Mutating a nanobody against the flagellar protein FliJ

The target was the bacterial flagellar protein FliJ.

Target sequence: MKSKFSSVVRVKKQMMDKIEVRLVAARLNVRRLEASLKAVRGKLDEFDLPKSGNANDLKGDLELLKIMRDELASYKEQLELAKKEVAHFEHQYKNANLEYEKMKYLEKEDFKREIKRIERAESLALDEFAIIKFATKDKAVDA

Starting nanobody, numbered sequentially rather than by an antibody scheme: DVQLVESGGGLVQPGGSLRLSCAASESLSNIYLLAWYRQGPGEQRELVAVIKLNGFTYYADSVKGRFTISRDNAKNMVYLLMSNLRPEDTAVYYCNRRHSGPWGQGTQVTVSS

Backbone model:
Amino acid sequence: MKSKFSSVVRVKKQMMDKIEVRLVAARLNVRRLEASLKAVRGKLDEFDLPKSGNANDLKGDLELLKIMRDELASYKEQLELAKKEVAHFEHQYKNANLEYEKMKYLEKEDFKREIKRIERAESLALDEFAIIKFATKDKAVDA
Amino acid sequence: DVQLVESGGGLVQPGGSLRLSCAASESLSNIYLLAWYRQGPGEQRELVAVIKLNGFTYYADSVKGRFTISRDNAKNMVYLLMSNLRPEDTAVYYCNRRHSGPWGQGTQVTVSS
């Protein structure tokens, strides 16, 4: 049994599935960046500045610390962008899912109408058979 | 705790190349950051290049484009490939995880005609 909506339902499902693949990938990217950020933050916390030493040594260690902090800031920025990408695909997925469910509902209603049409055609055929049988029964009463 | 040993220095002519090596006593996968420094005659020790575990590199402006830092985790080595060397690159070169020490013996690079 085919509905006039069945090909559209299939297309909407395919569109939704494509968005889902992208959404999963975007979510994995967030987790990867969270792990990287945690690792860098851990190494930054382990970096102890000397309590004593000449000014050049302190300046040098502060330069290294800045390089590490710049990496942390870079990961924070990348993470915020990755979260926005997830939100973008979540919105697209929600909309695609609503369109898919709408077309699925229309397909279901179309199937209901087709079943009713078939049942009515069978009922009319049975009524016509009964009418013919009454008419021929009056004339063709055998033995 | 980590012991770092420098090698590969020598005398070169201006425009020449050298590759310095830094051997680590433990796995490089446990060393988040390793840096090359140099100290010229009468000068303060300065940062030359940094390599992080994730492969990110940093170079001082004076060596950018001429020096390349790299790491070989299988050999527990970090390298500094120096090209187009100039007399002002003459220094004792050190590798370390931080500027405040402790420092190894270093390796002397002399660029002279």
């Amino acid at each position: 049994m085919k509905s006039k909506f069945s090909s559209v339902v299939r297309v909407k499902k395919q569109m939704m599935d494509k968005i889902e693949v992208r959404l999963v990938a975007a979510r994995l990217n967030v987790r990867r960046l969270e792990a990287s950020l945690k690792a860098v933050r851990g190494k930054l916390d382990e970096f102890d500045l000397p309590k004593s030493g000449n000014a050049n040594d302190l300046k040098g260690d502060l330069e290294l610390l800045k390089i590490m902090r710049d990496e942390l800031a870079s990961y924070k920025e990348q993470l915020e962008l990755a979260k926005k990408e997830v939100a973008h695909f979540e919105h697209q997925y929600k909309n695609a899912n609503l369109e898919y469910e709408k077309m699925k509902y229309l397909e279901k209603e179309d199937f209901k109408r087709e079943i009713k049409r078939i049942e009515r055609a069978e009922s009319l055929a049975l009524d016509e058979f009964a009418i013919i049988k009454f008419a021929t029964k009056d004339k063709a009463v055998d033995a | 705790d980590v012991q770092l040993v420098e090698s590969g220095g020598g005398l070169v002519q201006p425009g020449g190349s050298l590759r310095l090596s830094c051997a680590a006593s433990e796995s490089l996968s446990n060393i988040y950051l390793l840096a090359w420094y140099r100290q010229g005659p009468g000068e303060q020790r300065e940062l030359v290049a940094v390599i992080k575990l994730n492969g990110f590199t940093y170079y001082a402006d004076s060596v950018k484009g001429r020096f390349t830092i790299s790491r070989d985790n299988a050999k527990n080595m970090v390298y500094l490939l120096m090209s187009n060397l100039r007399p002002e690159d003459t220094a004792v070169y050190y590798c370390n995880r931080r500027h405040s020490g402790p420092w190894g013996q270093g390796t002397q690079v002399t660029v002279s005609s």

All structures and outcomes here were predicted by a computer model, and none was tested in the laboratory.

Step 1 introduced Y32S+Y58R into the starting nanobody, the initial parent sequence, and predicted affinity decreased. In CDR1, Y32 had rested against the target's K43 and M68 and hydrogen-bonded to its E71. In CDR2, Y58 had lain against the target's I67 and hydrogen-bonded to its E63. The variant could not be placed reliably on FliJ, so its contacts were unknown. Losing either aromatic ring could have been costly.

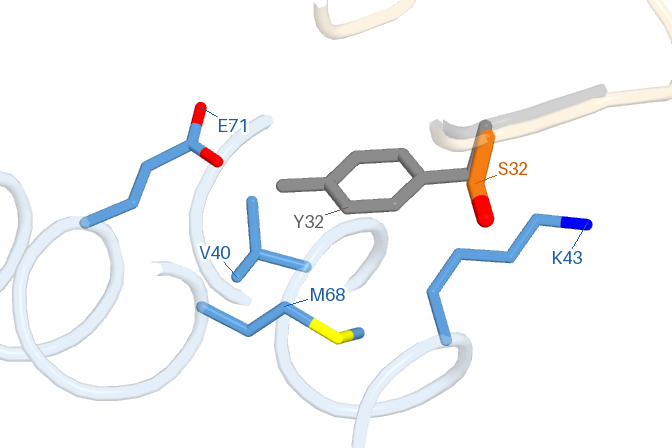
Y32S is shown with the variant laid onto the parent's pose, the old side chain in gray, the new one in orange and target residues V40, K43, M68 and E71 in blue. Throughout, dashed lines are the polar contacts of just the one model drawn; only those that persist from model to model count as bonds in the text.

Step 2 tried R98I in CDR3, which was predicted to be harmful. The arginine had leaned on the target's F47 and donated a hydrogen bond to the backbone of D48, both in a FliJ loop. No dependable complex emerged for the variant. Isoleucine is shorter and has no side-chain donor, so it probably could not replace that link.

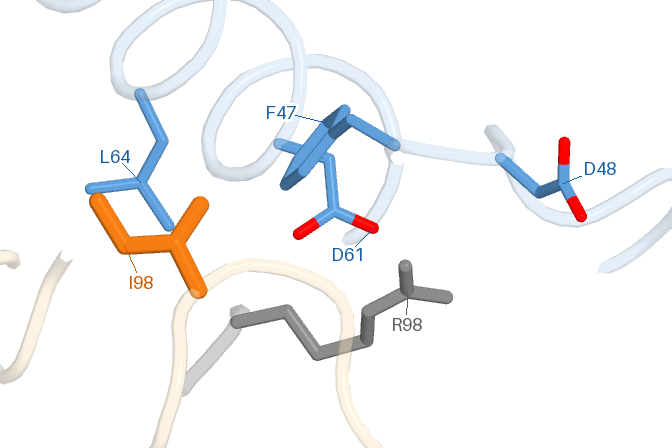
R98I is overlaid on the parent's pose beside target residues F47, D48, D61 and L64.

With Y58W in step 3, the nanobody was predicted to bind worse. Tryptophan kept this CDR2 position aromatic, but it is bulkier than tyrosine and lacks the hydroxyl suited to bonding with the target's E63. The variant's placement was uncertain, though the result suggested that an aromatic ring beside the target's I67 was not enough in itself.

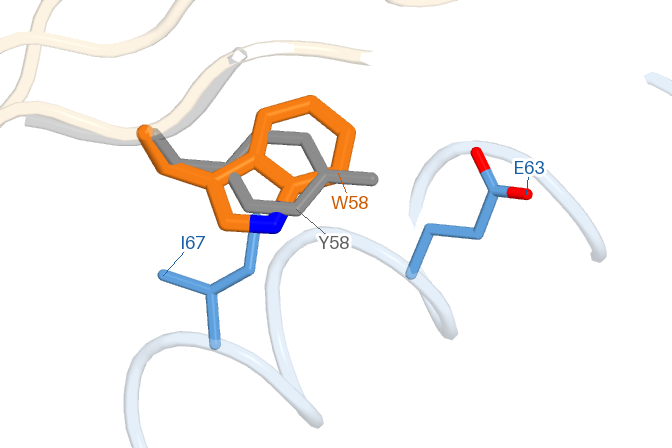
Y58W is shown with target residues E63 and I67.

Step 4 combined N30D+N54K and gave a lower predicted affinity. N30 in CDR1 had only grazed the target's K43, whereas N54 in CDR2 had hydrogen-bonded to its E71 and Y75. Both new charges looked complementary on paper, with aspartate near a lysine and lysine near a glutamate. Charge pairs also need suitable geometry, however, and there was no trustworthy structure to show whether either formed.

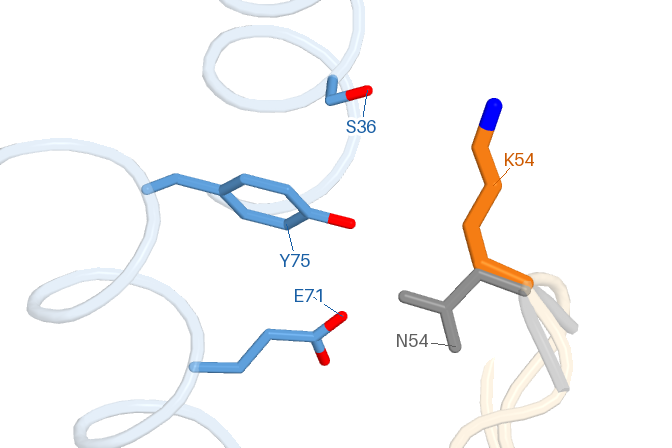
N54K is shown with target residues S36, E71 and Y75.

In step 5, S100N in CDR3 was predicted to be deleterious. The serine had sat against the target's P50 and D57 and bonded to its D61 through both backbone and side chain. Asparagine is also polar, but its larger amide may not have fitted this arrangement. The model did not settle on a binding mode for it.

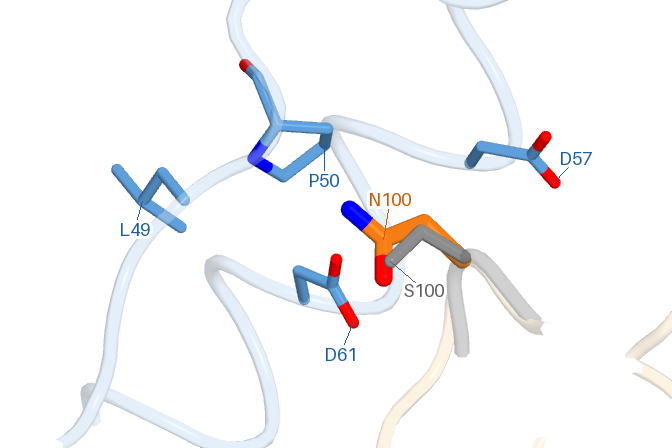
S100N is superimposed on the parent's pose among target residues L49, P50, D57 and D61.

Step 6 made K52R+R98G, and predicted affinity was lower. K52 in CDR2 had touched the target's I67 and E71, with a hydrogen bond to the I67 backbone and a salt bridge to E71. Arginine preserved the charge in a different shape, while glycine at 98 removed the side chain that had reached the target's F47 and D48. That removal was a plausible cause given step 2, but the variant's contacts were unresolved and neither mutation was tested alone.

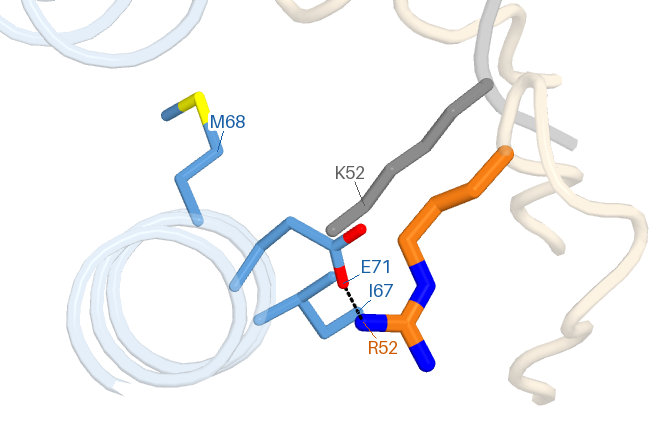
K52R is shown with target residues I67, M68 and E71.

The S100F variant of step 7 was predicted to bind worse. Phenylalanine removed the hydroxyl that had bonded to the target's D61 and brought a large nonpolar ring to an acidic patch. Its position could not be established, but together with S100N it suggested that this CDR3 site had little room beyond a serine.

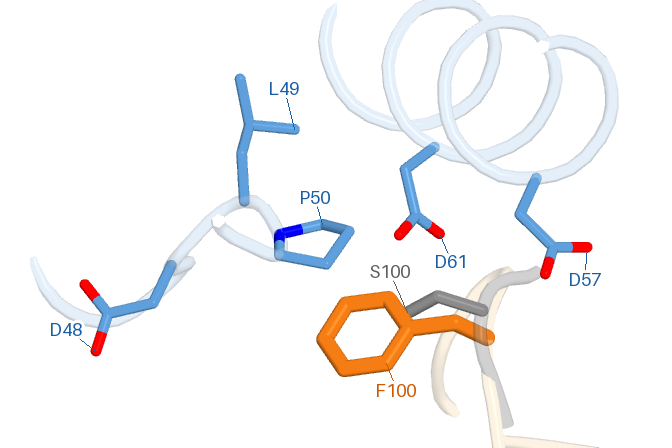
S100F is laid onto the parent's pose near target residues D48, L49, P50, D57 and D61.

Step 8 paired L33W+R97K, a combination predicted to be harmful. L33 in CDR1 had made a hydrophobic contact with the target's M68, and R97 in CDR3 had only brushed its L64. Tryptophan may have crowded the helix, or the arginine may have supported the shape of CDR3. With no reliable complex, neither explanation could be confirmed. The starting nanobody remained the parent sequence.

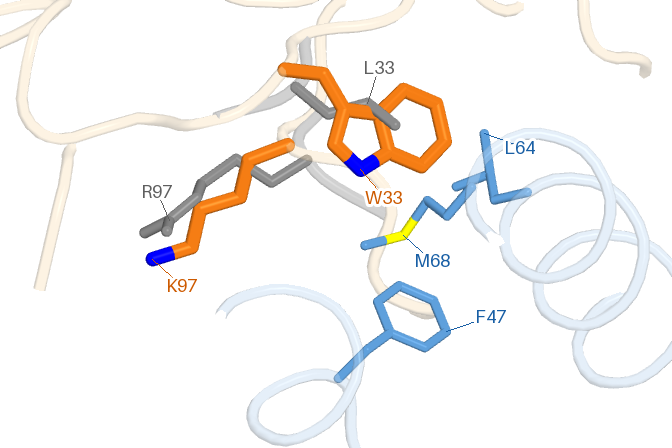
L33W+R97K is overlaid on the parent's pose with target residues F47, L64 and M68.

Step 9 brought in K52L+H99Y, and predicted affinity increased greatly. L52 in CDR2 gave up the lysine's salt bridge and its contacts with the target's I67, and simply rested against E71. Y99 in CDR3 kept the histidine's contacts with the target's N56 and G60 and the backbone hydrogen bond to D61, but its side chain now lay against D57 instead of D61.

Elsewhere, the nanobody's V50 gained contact with the target's I67, and its F56 with D70 and E71, while framework Q44 lost its contact with the target's N56. Closer seating of CDR2 on the helix may have outweighed the lost salt bridge, since exposed charge pairs often contribute little in water. Neither mutation could be credited alone, and both were carried forward in the new parent sequence.

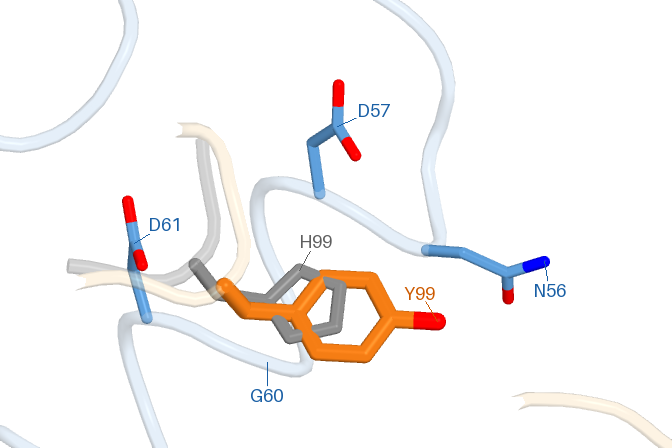
H99Y is shown with target residues N56, D57, G60 and D61.

In step 10, L52I+N54V was predicted to bind far worse than this parent. I52 still touched the target's E71. V54 lay against the target's Y75 but lost the asparagine's hydrogen bonds to E71 and Y75. Both new residues branch next to the backbone, which restricts the conformations a loop can adopt and may have strained CDR2. The contacts alone could not distinguish such strain from the cost of the lost bonds.

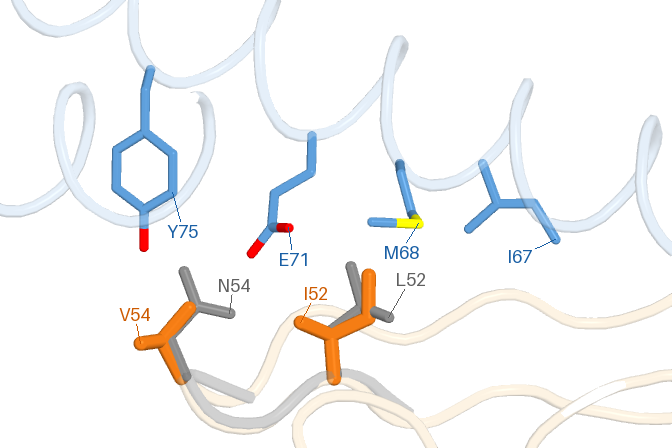
L52I+N54V is shown with target residues I67, M68, E71 and Y75.

Step 11 tested N54G alone, and it was predicted to be beneficial. Glycine also gave up the hydrogen bonds to the target's E71 and Y75, retaining only a faint touch on them. Those bonds were therefore dispensable, and their loss was unlikely to explain step 10 by itself. No new contact accounted for the gain, but glycine may have let the CDR2 turn relax or sit closer to the helix. N54G joined the parent sequence.

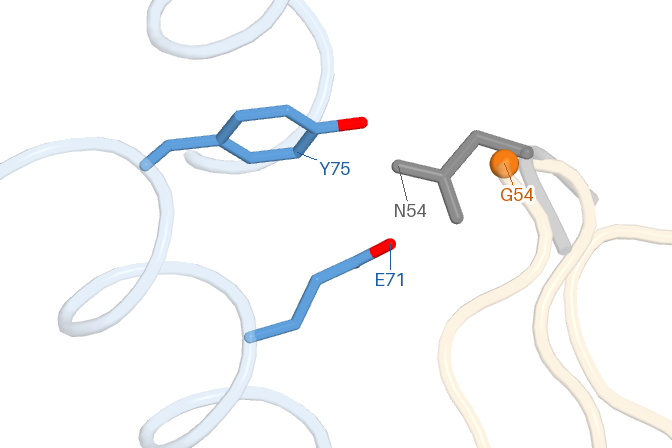
N54G is shown with target residues E71 and Y75.

Step 12 applied L52Y+F56H in CDR2, and predicted affinity decreased sharply. L52 had met the target's E71, and F56 had spread across its I67, D70, E71 and S74. The variant had no well-defined position on FliJ. Tyrosine may have been too large at 52, or the smaller, more polar histidine may have covered the helix poorly.

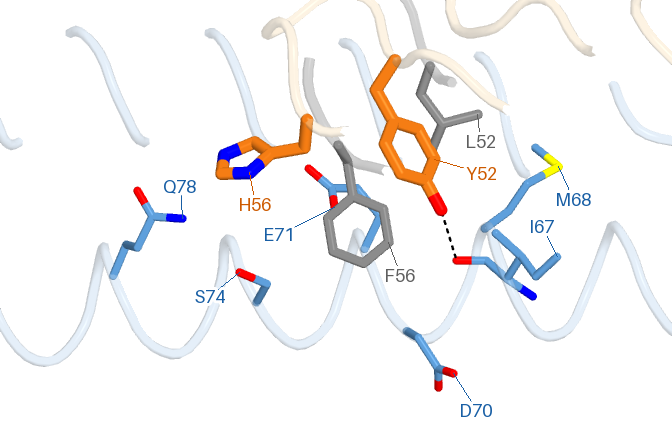
L52Y+F56H is shown with target residues I67, M68, D70, E71, S74 and Q78.

Y32Q+V50R, in step 13, was predicted to be strongly deleterious. Glutamine removed the CDR1 ring that had lain against the target's K43 and M68, along with the hydroxyl bonded to E71. Arginine put a long, charged side chain where a compact CDR2 valine had met the target's hydrophobic I67. Either could have disrupted the fit, though the modelled complex was too uncertain to tell.

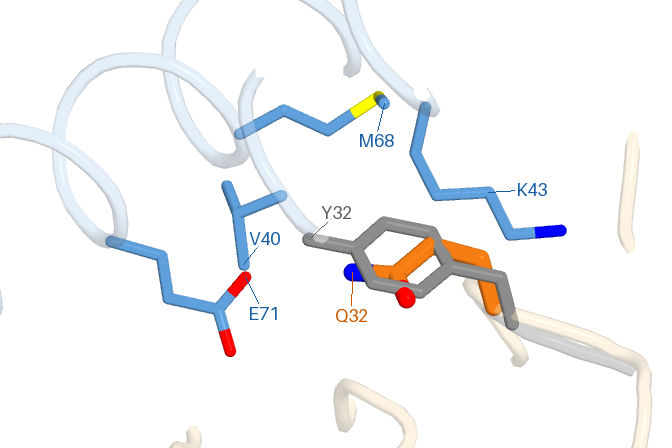
Y32Q is superimposed on the parent's pose beside target residues V40, K43, M68 and E71.

For L52R+Y99K in step 14, predicted affinity was much lower. L52 had contacted the target's E71, and Y99 had covered its N56, D57 and G60, so both mutations added positive charge near acidic residues. No credible binding mode resulted. As in step 4, opposite charges were not sufficient, perhaps because these sites depended more on side-chain shape.

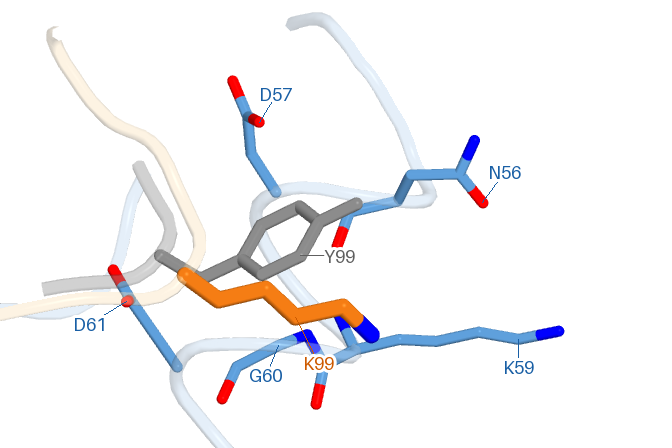
Y99K is laid onto the parent's pose among target residues N56, D57, K59, G60 and D61.

Step 15 made R98K in CDR3, which was predicted to be about neutral. Lysine preserved the contact with the target's F47 and the hydrogen bond to the D48 backbone. In this parent the arginine also formed a salt bridge with the target's D61, which became a simple contact. Set beside R98I, this suggested that reach and a hydrogen-bond donor mattered more than that salt bridge. The parent sequence kept R98.

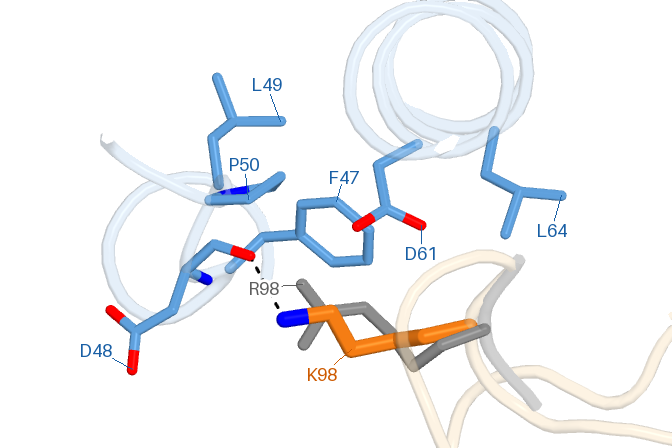
R98K is shown with target residues F47, D48, L49, P50, D61 and L64.

In step 16, the Y58I+S100A variant was predicted to bind much worse. I58 in CDR2 still met the target's I67, as the tyrosine had. A100 in CDR3 stayed against the target's D57 but lost the serine's backbone and side-chain hydrogen bonds to D61. The nanobody's Y32 and Y99 picked up contacts with the target's V40 and D61, respectively, while its F56 lost touch with D70. The missing bonds to D61 were a likely cause, although removing the ring at 58 may also have contributed. Neither mutation was kept.

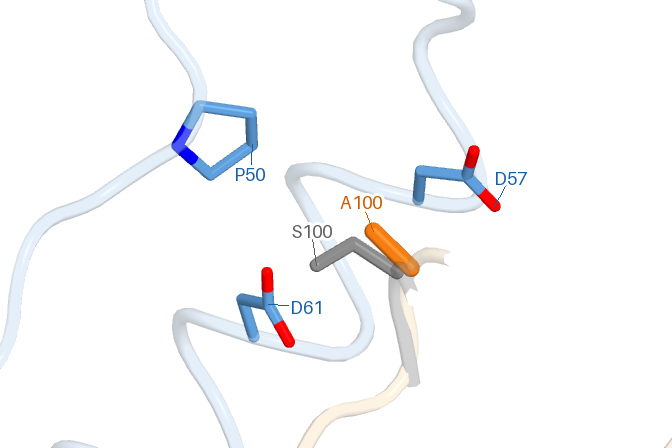
S100A is shown with target residues P50, D57 and D61.

The best design overall was the parent sequence from step 11, carrying K52L+N54G+H99Y. Its predicted affinity was far higher than that of the starting nanobody, and its interface was modelled with moderate confidence.

Final sequence: DVQLVESGGGLVQPGGSLRLSCAASESLSNIYLLAWYRQGPGEQRELVAVILLGGFTYYADSVKGRFTISRDNAKNMVYLLMSNLRPEDTAVYYCNRRYSGPWGQGTQVTVSS

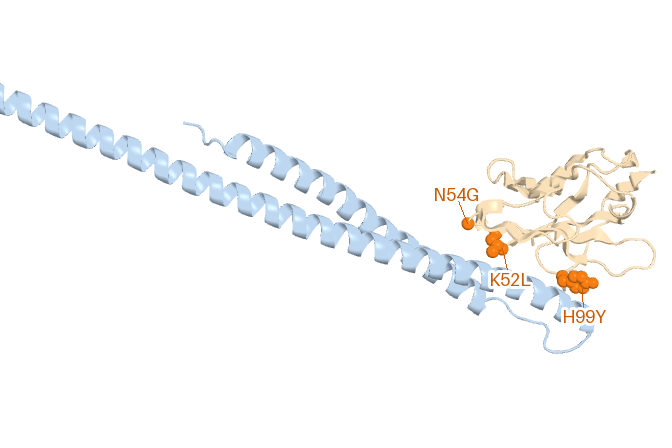
The whole final complex is shown with FliJ in pale blue, the nanobody in pale orange and the side chains that differ from the start as orange spheres.

Along the FliJ helix from E63 to Y75, the predictions favored a largely hydrophobic and aromatic binder surface, despite the helix's acidic residues. The nanobody's Y32 and L33 covered the target's M68, with Y32 also bonding to E71, and framework L47 met the target's E63 and L64. The binder's V50, F56 and Y58 gathered around the target's I67. Single mutations supported tyrosine over tryptophan at 58 and glycine over asparagine at 54. Leucine at 52 was favored together with tyrosine at 99, and the evidence for positions 32, 33, 50 and 56 likewise came only from paired mutations.

Around the target's F47, D48, D57 and D61, the predictions favored well-placed hydrogen bonds from CDR3. That meant a long donor side chain at 98, either arginine or lysine, and a small serine at 100 bonded to the target's D61, with the ring of Y99 lying on the helix. The changes to avoid were shortening 98, enlarging 100 and, on the evidence of pairs, removing the aromatic rings, adding bulk at 33, 50 or 52, or placing beta-branched residues at 52 and 54. Adding positive charge simply because an acidic target residue lay nearby was not favored in any combination tried.